# Redesigning a nanobody against a DUF5659 domain-containing protein

A loop leucine near the N-terminus was the most distinctive residue of this site on the target, a DUF5659 domain-containing protein. The nanobody surrounded it with side chains from its framework and every CDR. Nothing here was measured experimentally; both the structures and the binding effects were computed.

Target sequence: MIMLKGDDHLNNNTLESLKEMYEQGYRCIRTENENGTMKIYLKNFETEKTDTIFTNNQEEMSQISQYIHSVREG

Starting nanobody: QLQLVESGGGLVQAGGSMRLSCAASGSTVFGWKGWHRQAPGKQRELVAAILSGTIYYDDSVKGRFTISRDNTKNTVYLQMNSLKVEDTAVYYCARVSHTPYGRKTYWGQGTQVTVSS

Predicted complex (target, then binder):
Amino acid sequence: MIMLKGDDHLNNNTLESLKEMYEQGYRCIRTENENGTMKIYLKNFETEKTDTIFTNNQEEMSQISQYIHSVREG
Amino acid sequence: QLQLVESGGGLVQAGGSMRLSCAASGSTVFGWKGWHRQAPGKQRELVAAILSGTIYYDDSVKGRFTISRDNTKNTVYLQMNSLKVEDTAVYYCARVSHTPYGRKTYWGQGTQVTVSS
């Protein structure tokens, strides 16, 4: 077992993960809200790779929706 | 499967500089990209990590080390300036992913950095 110091600073952040995916060419193709969880479906149209990310944090859901809208507007 | 390969390590005098590189290949894994180090007899410790616009540095390296990335080459860099003997360690490139099944860390094989006085 590898003992790790400082690793607790690397918390999950769905909004920042989305921004990273957008930097790499992914775009949101669909969102779904089910049982308090937002699912964000993404596709990189140059590579055809897909992925899905999740959040159940309401503040993040608003921020994510705003980010997706702002990129689409352009 | 994601593969991480470190390069750039070696021997350097105290006060000197060195740049480490981490090339990623294979599967795409999103998440924190970073560097850890482990000196003999000590725990592996987080040195620096980057996720999109957020950067973390350990207090012991702030102002001396800079993490950066080149998305076109799937490569993460660690620029190390004003090196000290206490920076001597094996430096590991890492990716930390958060999935619905939990947190998972991917490691490279490590590159030795030796700082001589």
């Amino acid at each position: 077992m590898i003992m790790l110091k400082g690793d607790d600073h690397l918390n999950n952040n769905t909004l920042e993960s989305l921004k990273e995916m957008y930097e790499q060419g992914y775009r949101c193709i669909r969102t779904e809200n089910e049982n308090g969880t937002m699912k964000i479906y993404l596709k990189n149209f140059e590579t055809e790779k897909t992925d899905t990310i999740f959040t159940n944090n309401q503040e993040e859901m608003s921020q994510i929706s705003q980010y997706i809208h702002s990129v689409r507007e352009g | 499967q994601l593969q991480l390969v470190e390069s750039g390590g070696g021997l350097v005098q105290a006060g000197g500089s060195m740049r480490l590189s981490c090339a990623a290949s294979g599967s795409t894994v999103f998440g924190w990209k970073g560097w850890h180090r482990q000196a003999p007899g000590k725990q592996r410790e987080l040195v620096a990590a980057i996720l999109s616009g957020t950067i973390y540095y350990d207090d012991s390296v702030k102002g001396r080390f800079t993490i950066s990335r080149d998305n076109t080459k799937n490569t993460v860099y660690l620029q190390m300036n004003s090196l000290k003997v206490e920076d001597t360690a094996v430096y590991y490139c890492a990716r930390v992913s958060h999935t619905p099944y939990g947190r998972k860390t991917y490691w490279g094989q490590g590159t030795q950095v030796t700082v001589s006085s």

Numbering runs sequentially along each chain, without an antibody scheme. The leucine, target L10, lay against binder W32, L46, A49 and V96. Binder framework residues R44 and L46 paired backbone to backbone with target K5, while CDR1 and CDR2 faced a helix bearing target E16 and E20. Each candidate was built from and compared with the working design, meaning the best so far.

## S52D and R103K

Binder S52, in CDR2, hydrogen-bonded to target E16. In CDR3, R103 made a salt bridge with target D7 and bonded to its backbone.

The predicted effect was negative, so the starting nanobody stayed. No reliable pose emerged, but an aspartate beside acidic E16 would plausibly be repelled, and lysine offers fewer hydrogen-bonding options than arginine.

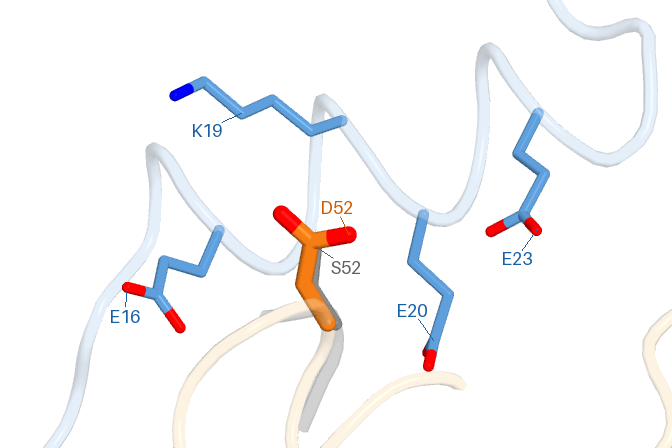
S52D near target E16, K19, E20 and E23, with the old side chain gray, the new one orange and target residues blue. Throughout, dashed lines are the polar contacts of just the one model drawn; only those that persist from model to model count as bonds in the text.

## L51H and V96S

Binder L51 (CDR2) rested against target E16, and V96 (CDR3) against target L10.

This candidate had a negative predicted effect and was dropped. Its placement was uncertain, though trading nonpolar side chains for polar ones may have loosened the packing.

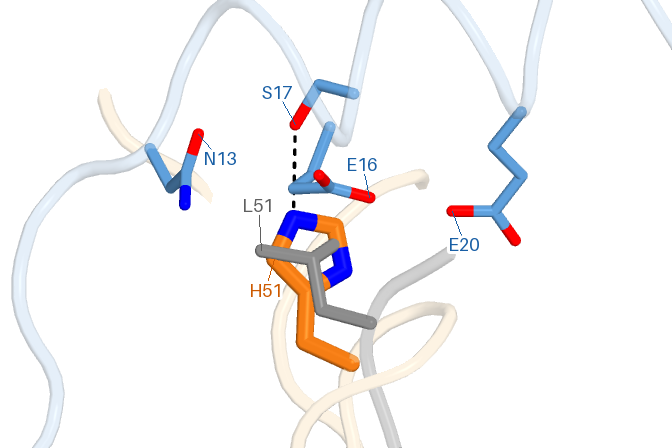
L51H beside target N13, E16, S17 and E20.

## F30V and P100M

In CDR1, F30 lay across target E20, M21, Q24 and Y26. In CDR3, P100 touched target F54.

Together these changes had a positive predicted effect and entered the working design. V30 sat against target S17 and M21, M100 reached target K39 as well as F54, and binder H98 gained a hydrogen bond to the target's N12 backbone. Valine may have fitted the helix more easily, or methionine's reach may have helped.

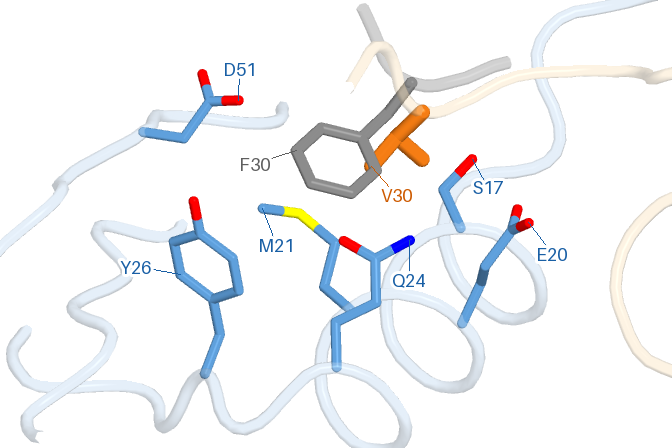
F30V among target S17, E20, M21, Q24 and Y26.

## S52N and H98Y

Binder S52 still bonded to target E16. H98, in CDR3, touched target N11 and N12 and bonded to the backbones of L10 and N12.

The predicted effect was positive, and both changes were carried forward. N52 kept the E16 bond and added packing and a backbone hydrogen bond with target E20. Y98 lost the N12 bond, kept the L10 bond and also packed there. A neutral amide probably suited the acidic helix, although its share was not isolated.

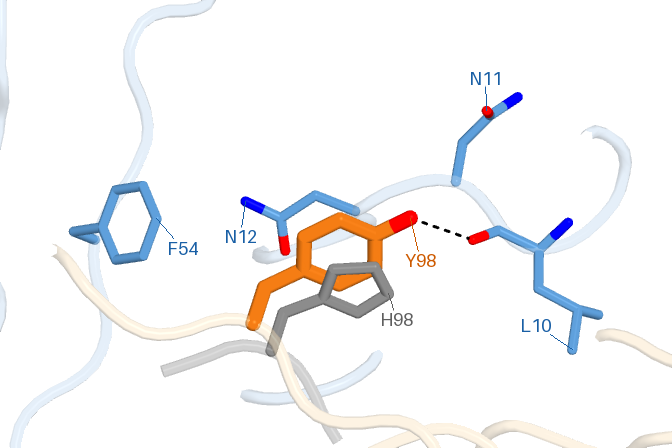
H98Y with target L10, N11, N12 and F54.

## W32M and Y56H

Binder W32 (CDR1) covered target L10 and hydrogen-bonded to the N11 backbone. Y56 (CDR2) leaned on target H9.

A strongly negative predicted effect ruled this candidate out, and the complex could not be modelled confidently. Methionine lacks tryptophan's broad ring and its hydrogen-bond donor, a likely cost.

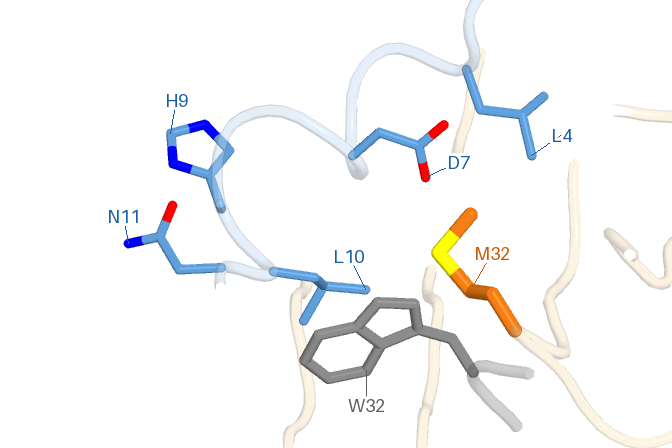
W32M near target H9, L10 and N11.

## W32F and N52H

Binder W32 held target L10 and N11, while N52 spanned target E16 and E20.

The prediction was strongly negative, and neither change was kept. There was no trustworthy pose to inspect. Phenylalanine cannot donate the bond to N11, and histidine may have fitted poorly between the glutamates.

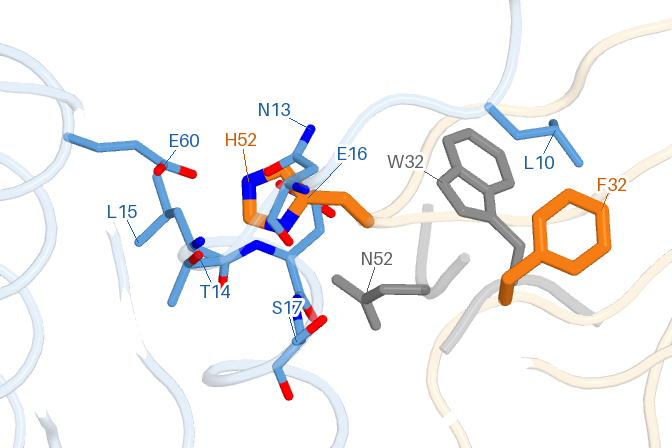
N52H and W32F laid onto the earlier design's pose, near target L10, N13, E16 and S17.

## Y56Q and R103L

Binder Y56 contacted target H9, and R103 engaged target D7 through packing, charge and a hydrogen bond.

The working design stood, as the predicted effect was strongly negative. The new contacts were unresolved, but leucine cannot form a salt bridge, and losing the ring beside H9 may have added to the cost.

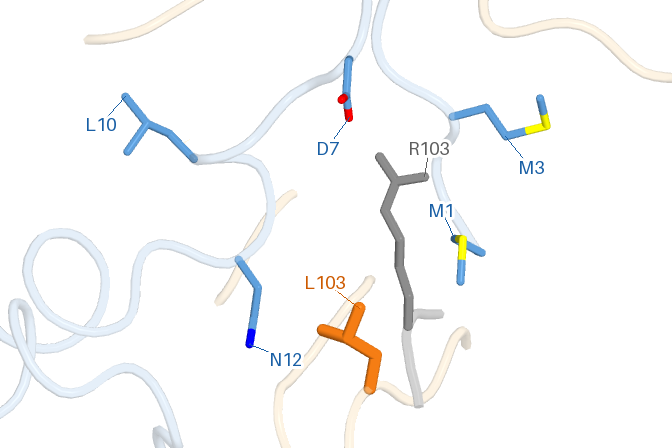
R103L with target M3, D7, L10 and N12.

## Y98P and M100I

Binder Y98 bonded to the target's L10 backbone and packed along L10 to N12. M100 touched target K39 and F54.

Here the predicted effect was negative, and the candidate was set aside. P98 only grazed target N12 and F54, I100 kept F54 alone, and binder R103 stopped packing against target D7. Proline's lack of a donor and isoleucine's shorter reach could each have contributed.

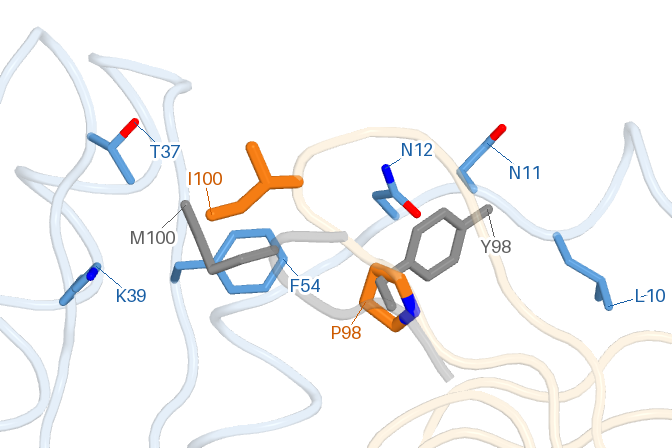
Y98P and M100I near target L10, N12, K39 and F54.

## A49V and N52P

Within CDR2, A49 touched target L10, and N52 hydrogen-bonded to target E16 and E20.

This pair was discarded for a strongly negative predicted effect. No dependable pose was found. Proline removes both side-chain and backbone donors, which probably hurt, and valine may have crowded L10.

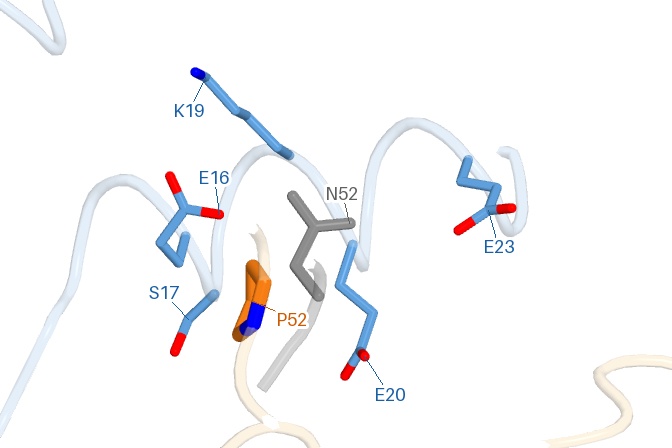
N52P laid onto the earlier design's pose, beside target E16, K19 and E20.

## L51N and M100L

Binder L51 packed against target E16, and M100 against target K39 and F54.

The predicted effect came out strongly negative, leaving the working design unchanged. The binding geometry was uncertain. Asparagine may have supplied too little nonpolar surface at 51, or leucine too little reach at 100.

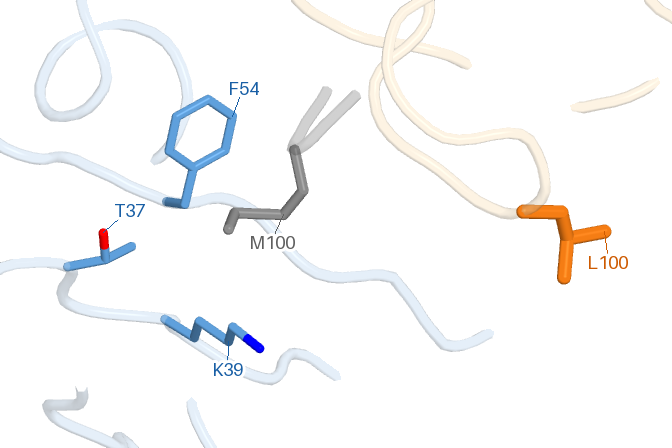
M100L laid onto the earlier design's pose, with target T37, K39 and F54.

## L51Y and Y56L

These CDR2 side chains touched target E16 and H9, respectively.

Replacing them had a strongly negative predicted effect, so both stayed as they were. Without a confident model, I could only suspect that tyrosine was too bulky against the helix, or that H9 preferred a ring as its partner.

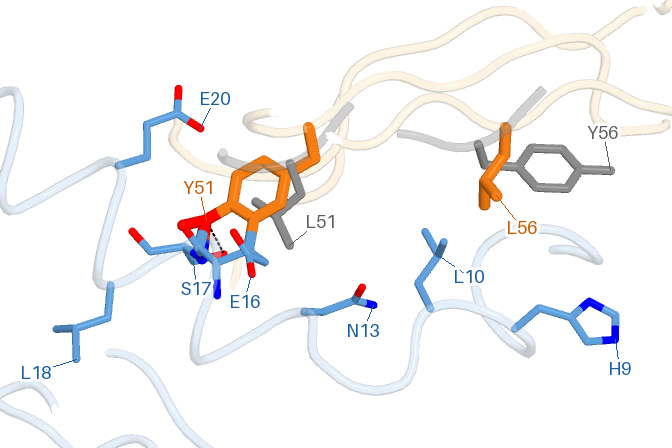
L51Y and Y56L near target H9, L10, E16 and E20.

## Y98H and M100W

Binder Y98 lay along target L10 to N12, bonded to the L10 backbone, while M100 contacted target K39 and F54.

The predicted effect was positive, making this the working design. The restored H98 kept the L10 bond. W100 packed against target K39, T52 and F54 and formed a backbone-to-backbone hydrogen bond with T52. Its large ring probably helped settle CDR3 on the target's strands, though the two changes were not separated.

Elsewhere, binder T28, V30 and T99 gained contact with target Q24, E20 and D51, respectively. Binder Q43 lost its bond to target M3, and binder A49 and R103 lost packing with target L10 and D7.

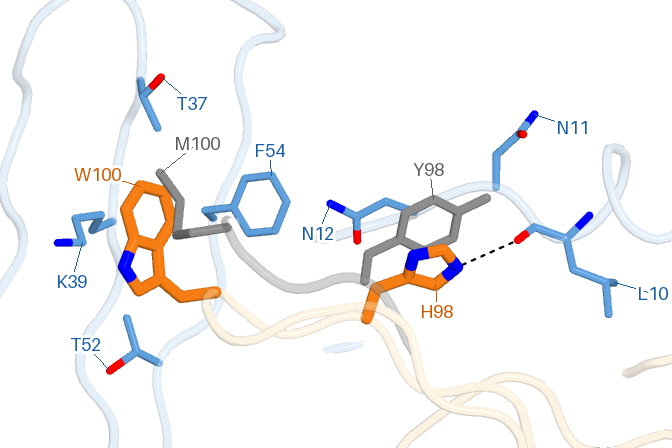
Y98H and M100W with target L10, N11, N12, K39, T52 and F54.

## Y56H and T105A

Binder Y56 rested on target H9, whereas T105, in CDR3, had no consistent target contact.

With a positive predicted effect, this candidate became the working design. H56 still touched H9, and A105 likewise had no steady partner. Binder Q43 regained its bond to the target's M3 backbone and N52 reached target K19, while R103 lost its bond to the target's D7 backbone.

These contacts did not clearly explain the gain. The result did suggest that W32M had been the costlier change when paired earlier with Y56H.

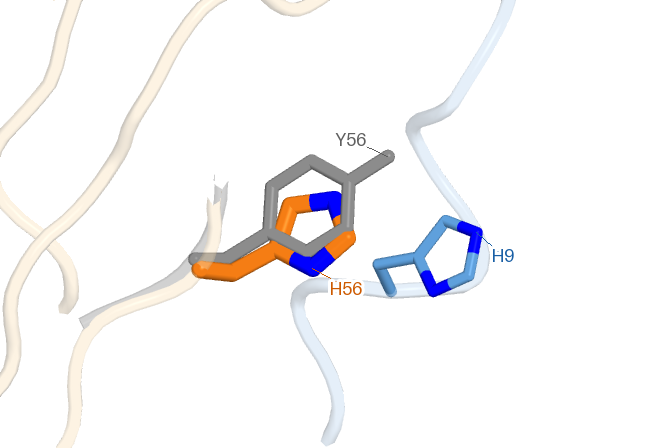
Y56H beside target H9.

## H56E and W100I

Binder H56 touched target H9, and W100 covered target K39, T52 and F54.

The predicted effect was strongly negative, and both changes were rejected. E56 contacted target L10 instead of H9. I100 retained only F54, losing the T52 backbone bond. Binder A49 regained target L10, but binder T28, V30 and Q43 lost target Q24, E20 and M3, respectively. As before, isoleucine seemed too small to span the strands, though E56 may have shared the blame.

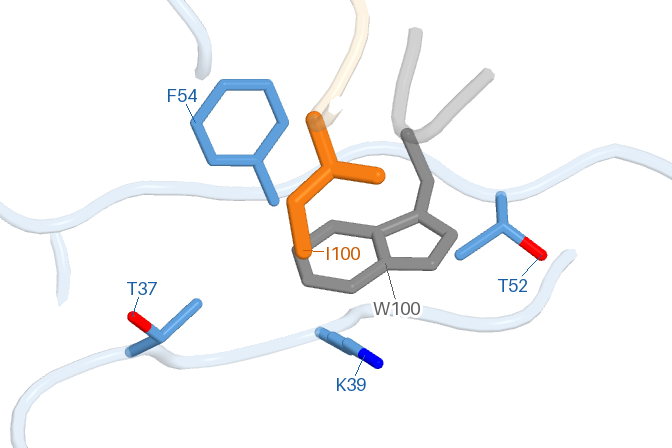
W100I against target T37, K39, T52 and F54.

## S27R and R103L

Binder S27, in CDR1, only brushed target K49, while R103 formed its salt bridge with target D7.

Strongly negative in its predicted effect, this candidate went no further. Its pose was unreliable. Leucine again removed the charge facing D7, and arginine near K49 might have added repulsion.

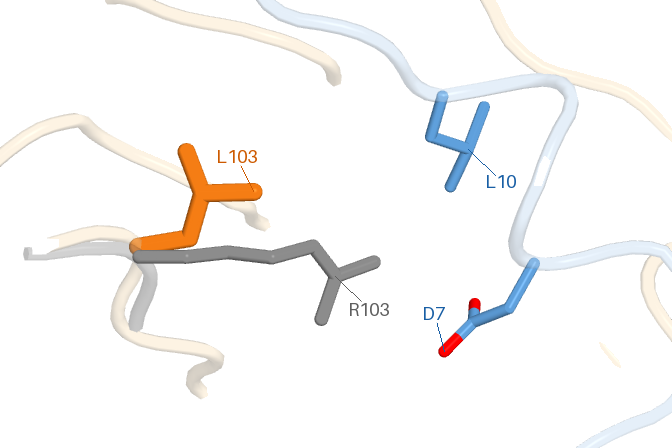
R103L laid onto the earlier design's pose, near target D7 and L10.

## G31E and T54V

Binder G31 (CDR1) made glancing contact with target E20, as T54 (CDR2) did with target N13 and E16.

The changes had a strongly negative predicted effect and were not adopted. No clear binding mode emerged. A glutamate replacing glycine plausibly brought unwelcome bulk and charge to the acidic helix.

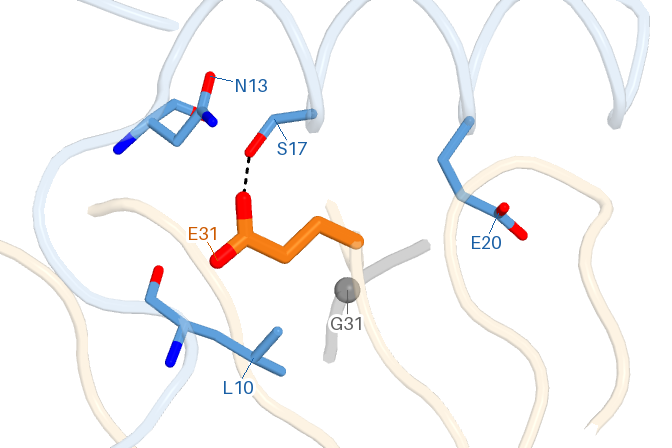
G31E among target L10, N13, S17 and E20.

## V30Q and R103M

Binder V30 nestled against target S17, E20 and M21, and R103 paired with target D7.

The predicted effect was strongly negative, so the working design remained. The candidate could not be placed reliably. Methionine offered length without charge, while glutamine may have been too long or polar beside M21.

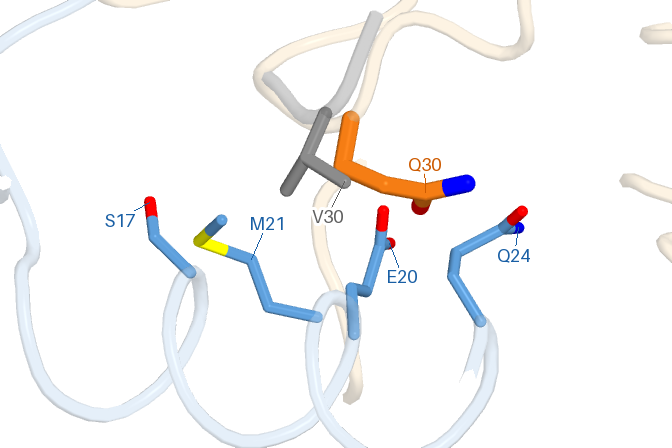
V30Q near target S17, E20, M21 and Q24.

## The design with F30V, S52N, Y56H, P100W and T105A

The best design overall came from the Y56H and T105A candidate. Its predicted binding was far better than the starting nanobody's, and its interface was modelled confidently.

Final sequence: QLQLVESGGGLVQAGGSMRLSCAASGSTVVGWKGWHRQAPGKQRELVAAILNGTIHYDDSVKGRFTISRDNTKNTVYLQMNSLKVEDTAVYYCARVSHTWYGRKAYWGQGTQVTVSS

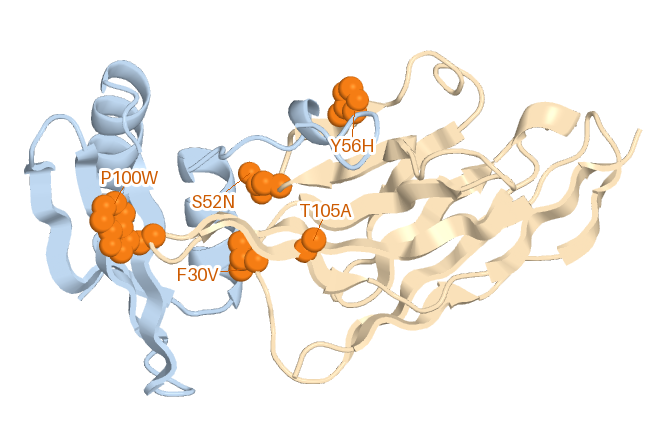
The whole final complex, with the target pale blue, the binder pale orange and side chains that differ from the start as orange spheres.

## What the target wanted

Changes always came in pairs, so these preferences were inferred. Around target L10, the predictions favored binder W32, nonpolar V96 and a hydrogen-bond donor at 98, either histidine or tyrosine. Nearby, they favored a ring at binder 56 against target H9 and arginine at 103 against target D7. The framework pairing with target K5 persisted in the final design, but those residues were never varied.

Along the acidic helix, the favored binder residues were compact V30, tiny G31, nonpolar L51 and neutral, hydrogen-bonding N52, with the unchanged K33, R69 and K73 supplying positive charge. Over target K39, T52 and F54, the favored partner was a broad tryptophan at binder 100.

The predictions argued against acidic residues facing target E16 and E20, proline at binder 52 or 98, leucine or isoleucine at 100, and the tested replacements of binder W32, L51 and R103.